# Shaping an antibody interface with ribosomal protein L7ae

The target is 50S ribosomal protein L7ae from Negativicutes: MNDQKLASLLGLAQKAGKIASGELSVEKAVKSGKARLIIIASDSSDGTKKKYRDMSQYYQVPLHEVLTKQQLGNCIGKEYRAALTIVDKGFSNAVLKALMQ

The starting antibody Fv, with its heavy chain (HC) and light chain (LC) each numbered sequentially: VH: EVKLVESGGGLVKPGGSLKLSCAASGFTDLVYRMSWVRQTADKRLEWVASIWGTGNAYYSGSVKGRFTISRDIARNILYLQMSSLRSEDTAMYYCARGEIYRSPLDHWGQGTLVTVSS VL: DVVVTQTPLSLPVSLGDQASISCRSSEVVQNPDGNTFLEWYLQKPGQSPKLLIYKASNRAPGVPDRFSGSGSGTDFTLKISRVEAEDLGVYYCFDAFKAPFKFGGGTKLEIK

Predicted structure:
């Protein structure tokens, strides 16, 4: 139901410069304390999911698995993305509300 | 104004069960981490459990396997289902809120008393 | 599990005194980027605990500047430069770095 709303929110967050995407950028944002919400693609490998779940637990950043790698990339005007993170409280809250409907 | 109001405390025998509620108002954001913290008669504080807006839950070793933290997002209610209660679970149970990402517990309720006694 | 040790357990003072409370965690309370997730709470008689200090040294909104937090690694200190009657109660440090989270045993600040 909310995939279109979710994609729109992620696109707006990217335009606002509030998305870090790709493995290195997500890791940096999480480790520096800027990350507010991690999104990983549902079709990511088990190894990739474990990596981000461990990171979420250790750094205490919420994580949600949703969409495909293609969909995540498309939402932010990029190719495939296994993971991204939102570095803004307001956008993170809006995305969480869309995810939990 | 953020308000947290706990309820559901009472007297229960060892081995029994009890479900605590925390009615939250003044915020609807899911980025907040919600927690239960308890205080025993000697005034010691113990973190019991926390839950994120994503549904991820964490427990202290003393309650893991016996207690379940949960949320009713639509009603903005936090729960603590307690089972296999022991006398050492006797405490005032506080509901507390923290923002996303390792935020301190910036709002606390007034607590609800749980007494586990033969 | 992390052990958080708080000293003293009781701290009798006269109004106007300086007070100092120590907190030690058995593990380093710091992530790789240098942030320290050590907090201080005050519980006044008949009230719920309230946040006083976060990230070791930052005062919560409304907390007077006579309260100061310091320390890093495993050793932390809360100081009150001039104790007032409203400061009486039990002080708790809290290691909020990683679960399971642990409170110190408390320090009761009371009048001699």
């Amino acid at each position: 139901m909310n995939d279109q709303k979710l994609a729109s929110l992620l696109g707006l967050a990217q335009k606002a410069g509030k998305i870090a995407s790709g493995e290195l950028s997500v890791e940096k944002a999480v480790k520096s304390g800027k990350a507010r919400l991690i999104i990983i693609a549902s079709d990511s490998s088990d190894g990739t999911k474990k990596k981000y779940r461990d990171m979420s637990q250790y750094y205490q950043v919420p994580l949600h698995e949703v969409l495909t790698k293609q969909q995540l990339g498309n939402c932010i005007g990029k190719e495939y993305r296994a993971a991204l993170t939102i570095v803004d409280k307001g956008f993170s809250n809006a995305v969480l509300k869309a995810l939990m409907q | 104004e953020v308000k947290l109001v706990e309820s559901g405390g009472g007297l229960v025998k060892p081995g029994g069960s009890l479900k605590l509620s925390c009615a939250a108002s003044g915020f609807t954001d899911l980025v907040y981490r919600m927690s239960w913290v308890r205080q025993t008669a000697d005034k010691r504080l113990e973190w019991v459990a926390s839950i994120w807006g994503t549904g991820n839950a964490y427990y202290s070793g003393s309650v893991k396997g016996r207690f379940t933290i949960s949320r009713d997002i639509a009603r903005n209610i936090l729960y603590l289902q307690m089972s296999s209660l022991r006398s050492e679970d006797t405490a005032m149970y506080y509901c507390a809120r923290g923002e996303i990402y390792r935020s301190p517990l910036d709002h606390w309720g007034q607590g609800t008393l749980v007494t586990v006694s033969s | 599990d992390v052990v958080v040790t708080q000293t003293p357990l009781s701290l009798p003072v006269s109004l106007g005194d300086q007070a100092s409370i120590s907190c030690r965690s058995s593990e380093v309370v710091q992530n790789p980027d240098g942030n320290t997730f050590l907090e201080w709470y005050l519980q006044k008689p008949g009230q719920s605990p309230k946040l006083l200090i976060y990230k070791a040294s930052n005062r919560a909104p409304g907390v007077p500047d006579r309260f100061s937090g310091s320390g890093s690694g495993t050793d932390f200190t809360l100081k009150i430069s001039r104790v007032e009657a409203e400061d009486l109660g039990v002080y708790y440090c809290f290691d909020a770095f990683k679960a399971p989270f642990k409170f110190g045993g408390g320090t009761k600040l009371e009048i001699k």

Every complex described here is a computed model, and every binding outcome is a prediction rather than a measurement.

## HC CDR3 and its neighboring loops

The first variant puts leucine in place of HC Tyr101 and serine in place of LC Asn31. Neither original residue has assignable contacts, because the starting antibody cannot be placed reliably on the target. Predicted binding is reduced, so the starting antibody remains the parent sequence. The variant's placement is also uncertain, leaving no structural explanation.

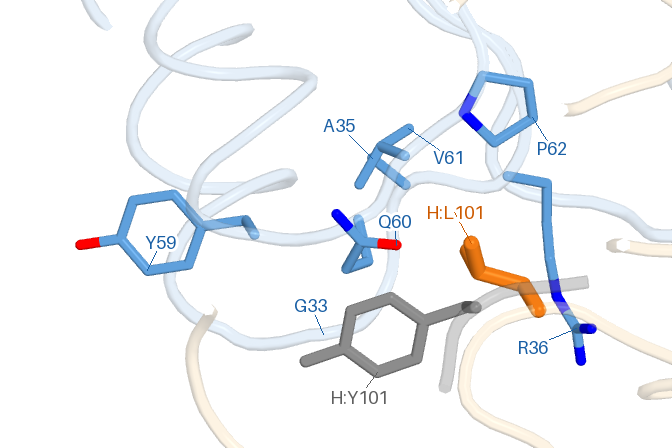
Leucine (new, orange) in place of HC Tyr101 (old, gray), with target residues in blue, including Arg36, Gln60 and Pro62. These views use one predicted model apiece and draw its polar contacts as dashes; the text follows the consensus of the predictions, so the two can differ.

Lysine in place of HC Arg33 comes next, with leucine in place of LC Phe97; again the original contacts are unknown. Computed binding goes up, and both mutations enter the parent sequence. A defined complex emerges in which HC Lys33 hydrogen bonds to target Gln60, while LC Leu97 grazes target Tyr58 and Gln60. The smaller side chains may let the loops settle, though either could be responsible.

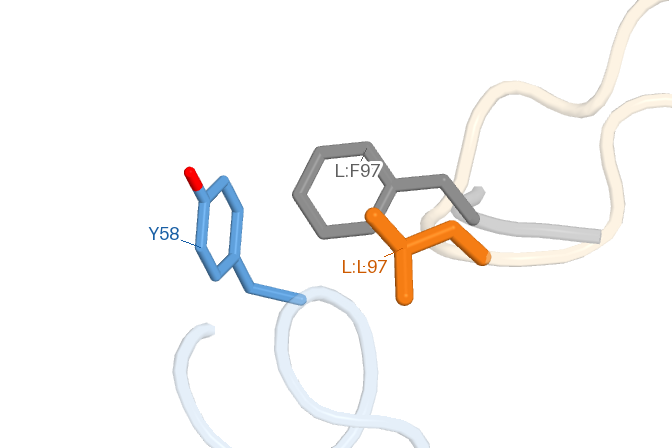
Leucine in place of LC Phe97, with target Tyr58.

Threonine in place of HC Tyr59, which brushes target Gln57, is paired with aspartate in place of HC Ile100, which rests against target Pro62 and Leu96. Predicted binding is essentially unchanged, and neither is kept. HC Thr59 makes no lasting contact, while HC Asp100 forms salt bridges with target Arg36 and Lys89. The antibody shifts, gaining packing elsewhere but losing the contacts of HC Lys33 and Trp52 with target Gln60. Gains and losses appear to cancel.

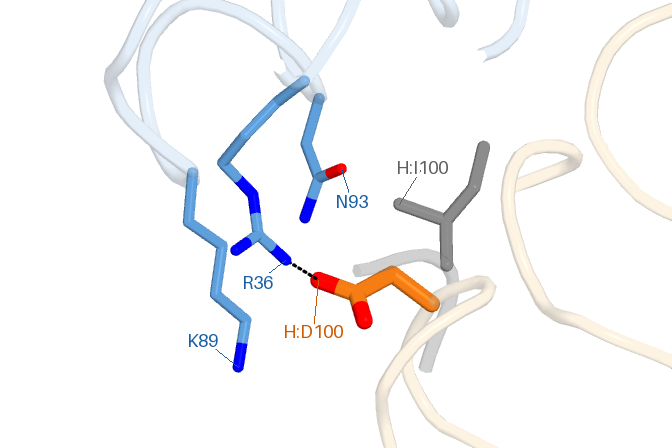
Aspartate in place of HC Ile100, with the parent overlaid on the new pose and target Arg36, Lys89 and Asn93 shown.

Another variant has tyrosine in place of HC Trp52 and leucine in place of HC Ile100. The tryptophan covers target Gln60, Val61 and Pro62, and the isoleucine meets target Pro62 and Leu96. Computed binding goes down sharply, and the parent sequence stands. No reliable complex results, suggesting that shape matters around target Pro62 even when aromatic and aliphatic character is preserved.

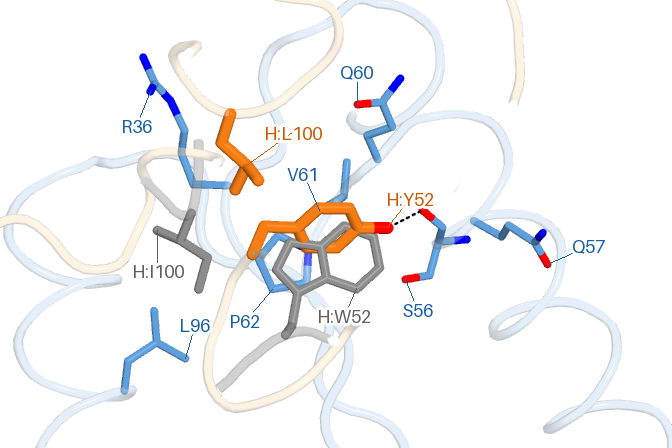
Tyrosine in place of HC Trp52 and leucine in place of HC Ile100, with target Gln60, Val61, Pro62 and Leu96.

## The loops around target Tyr58, Pro62 and Lys89

Aspartate in place of HC Thr28, which has no persistent contact, accompanies arginine in place of LC Lys98, which lies against target Tyr58 and hydrogen bonds to it. The pair is computed to be favorable and is carried forward. HC Asp28 stays free of the target, LC Arg98 keeps the packing without the hydrogen bond, and HC Tyr101 gains contact with target Lys89. These changes do not clearly explain the improvement.

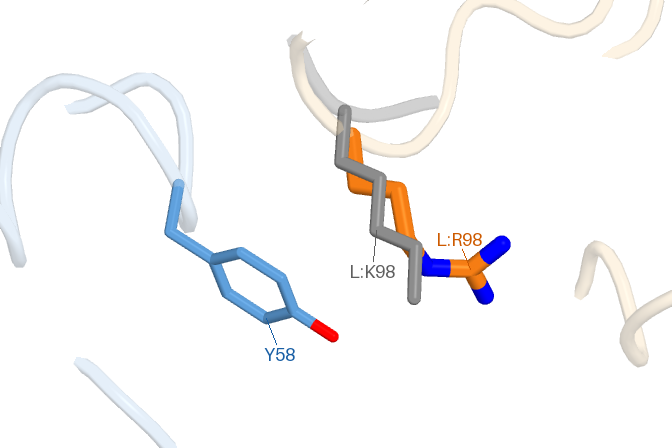
Arginine in place of LC Lys98, with target Tyr58.

Phenylalanine in place of HC Tyr101 is combined with alanine in place of LC Asn31. The tyrosine lies against target Arg36, Lys89 and Ser92 and hydrogen bonds to Ser92 and Asn93; the asparagine skims target Gly33. Predicted binding is greatly reduced, and both mutations are dropped. HC Phe101 contacts target Arg36 and Pro62, while LC Ala31 has no stable partner. Losing the tyrosine hydroxyl is a plausible cause, although the LC mutation may contribute.

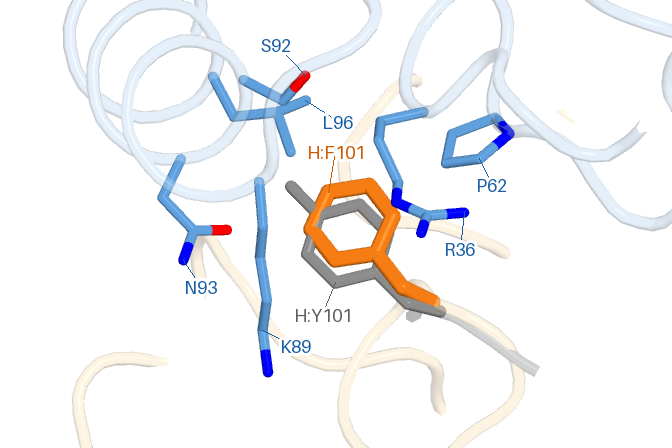
Phenylalanine in place of HC Tyr101, with target Arg36, Pro62, Lys89, Ser92 and Asn93.

A single mutation puts valine in place of HC Ile100, the partner of target Pro62 and Leu96. Computed binding goes down, so isoleucine stays. Valine reaches only Pro62, and the backbone of HC Thr54 loses a hydrogen bond to target His64. One carbon shorter, valine probably gives up nonpolar contact without the compensating salt bridges that aspartate makes.

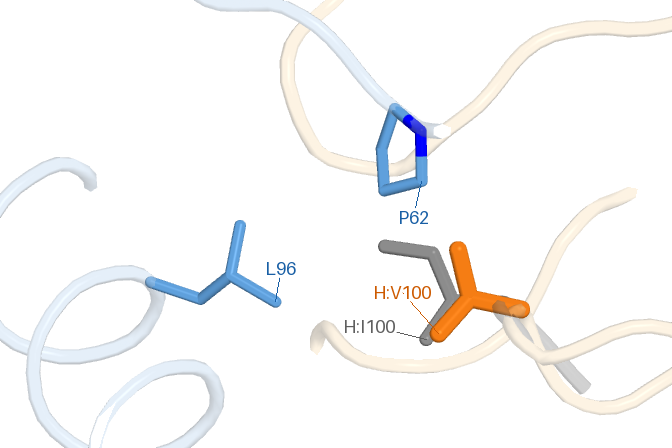
Valine in place of HC Ile100, with target Pro62 and Leu96.

## HC CDR2 and the tyrosine of HC CDR3

The next variant carries alanine in place of HC Asn56 and threonine in place of HC Tyr58. The asparagine hydrogen bonds to target Ser56 and touches Leu63; the tyrosine leans on target Gln57 and hydrogen bonds to Gln60. This combination is computed to be strongly unfavorable and is discarded. The antibody loses its defined placement, perhaps because neither shorter side chain can span the gap.

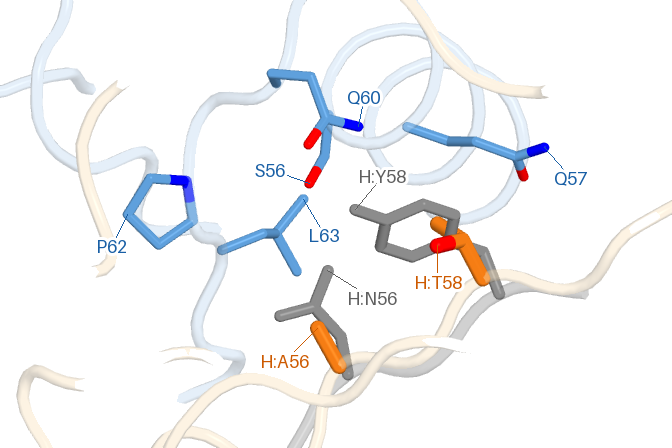
Alanine in place of HC Asn56 and threonine in place of HC Tyr58, overlaid on the parent pose with target Ser56, Gln57, Gln60 and Leu63.

Serine in place of HC Thr54 comes with glycine in place of HC Tyr101. The threonine packs and hydrogen bonds with target Leu63 and His64, while the tyrosine engages target Arg36, Lys89, Ser92 and Asn93. Computed binding falls steeply, and neither is retained. HC Ser54 keeps the bond to the target Leu63 backbone but loses the packing, and HC Gly101 makes only a backbone hydrogen bond with target Gln60. New contacts, including a salt bridge from HC Glu99 to target Lys89, apparently cannot replace the lost surface.

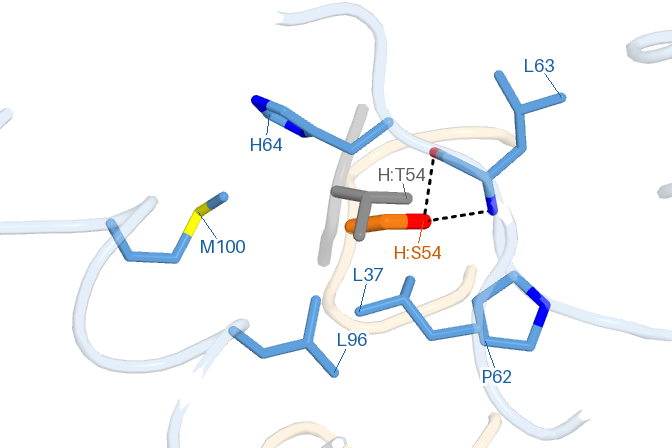
Serine in place of HC Thr54, with target Pro62, Leu63 and His64.

Arginine is then put in place of both HC Tyr58, beside target Gln57 and Gln60, and HC Tyr101, beside target Arg36, Lys89, Ser92 and Asn93. Predicted binding is much reduced, so the tyrosines remain. The model offers no dependable contacts. Both rings are gone, and a positive charge near target Arg36 and Lys89 may be repelled.

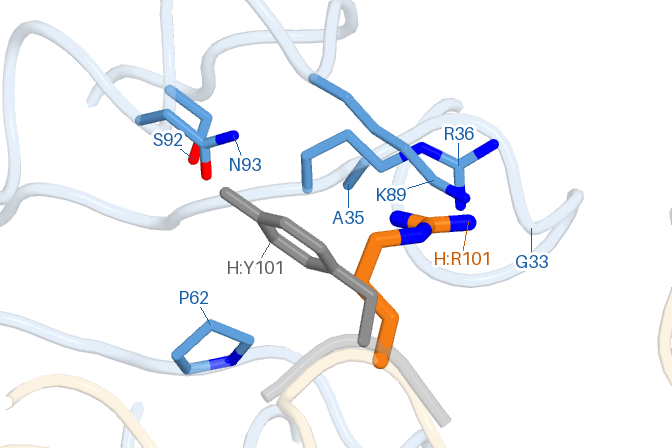
Arginine in place of HC Tyr101, overlaid on the parent pose with target Arg36, Lys89, Ser92 and Asn93.

Histidine in place of HC Val31, which just reaches target Asn93, is tested with serine in place of HC Tyr101, whose contacts run from target Arg36 to Asn93. Computed binding goes down, and the variant is set aside. HC His31 lies against target Asn93 and Leu96, but HC Ser101 only grazes target Gln60. The histidine's added contact probably fails to make up for the missing tyrosine.

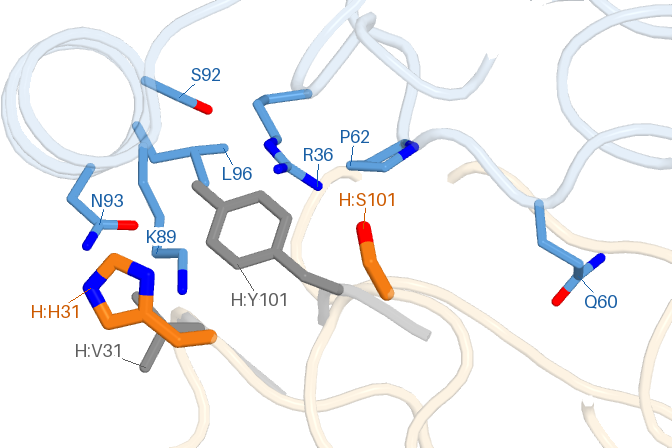
Histidine in place of HC Val31 and serine in place of HC Tyr101, with target Arg36, Gln60, Asn93 and Leu96.

## The loops facing target Ser56 to Leu63

Leucine in place of LC Arg98 and isoleucine in place of LC Phe101 alter residues that rest on target Tyr58 and Gln60, respectively. The pair is computed to be unfavorable and is not adopted. LC Leu98 contacts target Tyr58 and Tyr59, and LC Ala99 gains a backbone hydrogen bond with target Tyr58, but LC Ile101 scarcely reaches target Gln60. Losing the aromatic ring or the arginine's charge may outweigh the gains.

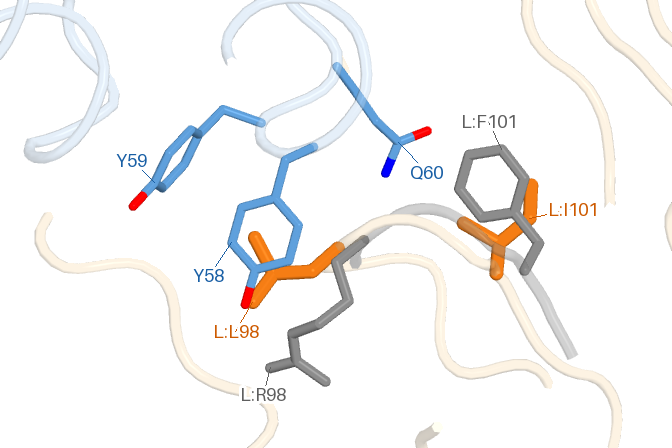
Leucine in place of LC Arg98 and isoleucine in place of LC Phe101, with target Tyr58, Tyr59 and Gln60.

Serine in place of HC Leu30 is joined by lysine in place of HC Asn56. The leucine touches target Met100, and the asparagine hydrogen bonds to target Ser56 and contacts Leu63. Predicted binding is severely reduced, leaving the parent sequence as it is. The complex becomes ill defined; lost hydrophobic contact and a poorly accommodated charge are both possible causes.

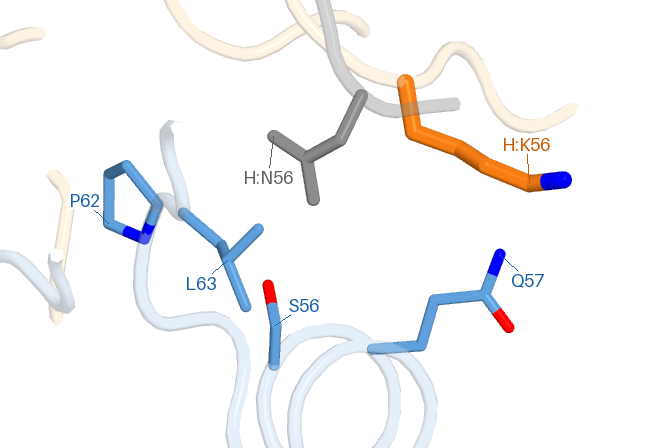
Lysine in place of HC Asn56, with target Ser56, Gln57, Pro62 and Leu63.

Arginine in place of HC Lys33 is paired with glycine in place of HC Tyr58. Both parent residues hydrogen bond to target Gln60, and the tyrosine also covers target Gln57. Computed binding goes far down, and neither mutation is kept. As with the other designs bearing HC Arg33, no reliable placement emerges, but removing the tyrosine could equally account for it.

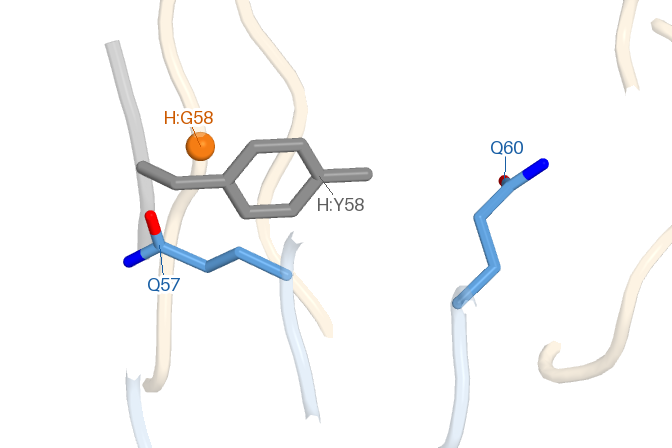
Glycine in place of HC Tyr58, with target Gln57 and Gln60.

Proline in place of LC Ala99, which touches target Gln57, is tested alone. Predicted binding is improved, and proline joins the parent sequence. It contacts target Gln57 and Gln60, and LC Arg98 gains a hydrogen bond to the target Tyr58 backbone. The ring may stiffen the loop and add enough packing to offset two lost hydrogen bonds, from HC Thr54 to target His64 and from HC Asn56 to target Ser56.

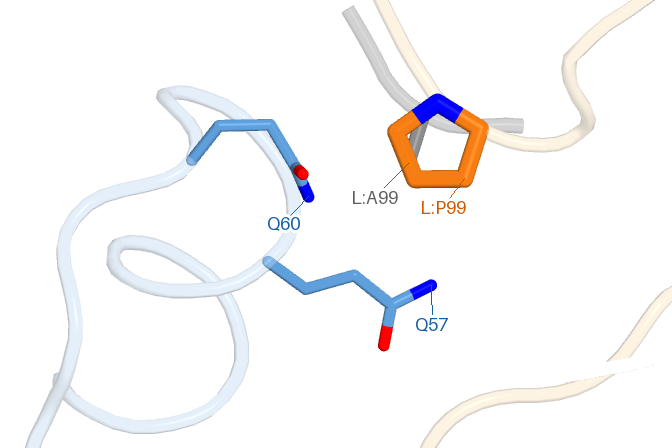
Proline in place of LC Ala99, with target Gln57 and Gln60.

Glutamine in place of HC Asn56, which now touches only target Leu63, is combined with glycine in place of HC Pro104, which has no consistent contact. Computed binding goes up, and both are kept. HC Gln56 hydrogen bonds to target Ser56 and the Leu63 backbone and lies against Pro62 and Leu63; HC Gly104 remains uninvolved in contacts. HC Asp28 gains a salt bridge with target Lys97, and HC Asp29 a hydrogen bond to target Asn93, while HC Lys33 and Thr54 lose hydrogen bonds. Glutamine's reach, glycine's flexibility or both may underlie the gain.

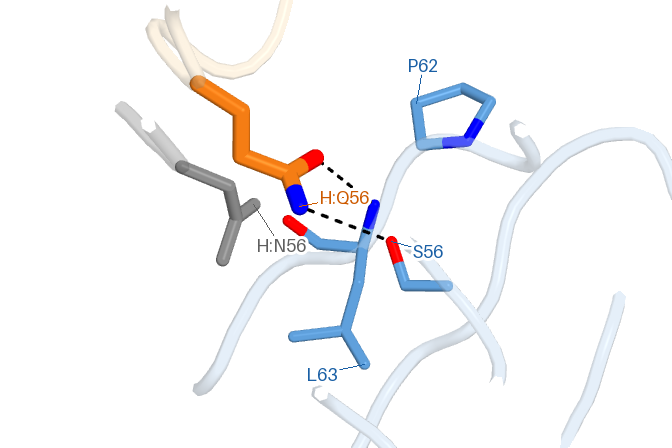
Glutamine in place of HC Asn56, with target Ser56, Pro62 and Leu63.

## The whole interface

This variant is the best overall, with predicted binding greatly improved over the start: VH: EVKLVESGGGLVKPGGSLKLSCAASGFDDLVYKMSWVRQTADKRLEWVASIWGTGQAYYSGSVKGRFTISRDIARNILYLQMSSLRSEDTAMYYCARGEIYRSGLDHWGQGTLVTVSS VL: DVVVTQTPLSLPVSLGDQASISCRSSEVVQNPDGNTFLEWYLQKPGQSPKLLIYKASNRAPGVPDRFSGSGSGTDFTLKISRVEAEDLGVYYCFDALRPPFKFGGGTKLEIK

It carries the new residues HC Asp28, Lys33, Gln56 and Gly104 and LC Leu97, Arg98 and Pro99, and its interface is modeled with confidence.

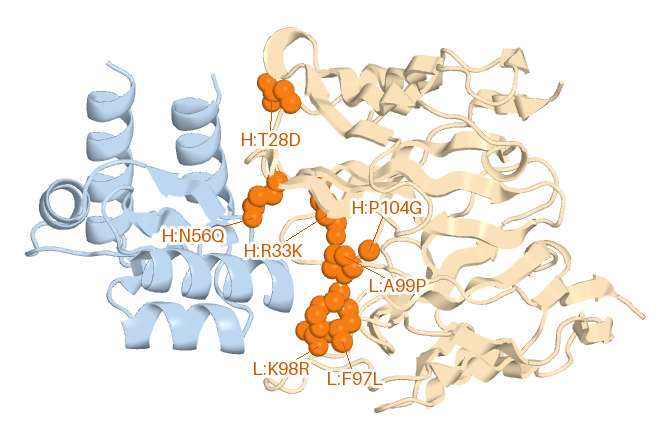
The final complex, with the target pale blue, the antibody pale orange and the mutated side chains as orange spheres.

The predictions favor close coverage of target Ser56 to Leu63. Aromatic HC Trp52 and Tyr58 supply broad surfaces, HC Thr54 adds compact packing, and a long, neutral amide at HC 56 provides hydrogen bonds. On the LC, arginine at 98 engages target Tyr58, and proline at 99, the only mutation shown to help by itself, meets target Gln60.

Around this center, the models favor acidic residues opposite target lysines: HC Asp28 with Lys97, and HC Glu99 with Lys89. Nonpolar HC Leu30 suits target Leu96 and Met100. At HC 100, isoleucine is preferred to valine, although aspartate is tolerated in a shifted complex. Tyrosine is favored at HC 101, where it ends up against target Arg36 and Lys89 without its earlier hydrogen bonds.

The predictions discourage replacing HC Trp52, Tyr58 or Tyr101 or LC Phe101, and placing positive charge at HC 56, 58 or 101. These cautions all come from paired mutations, and they are firmest for the two HC tyrosines, where every variant bearing a replacement has reduced predicted binding.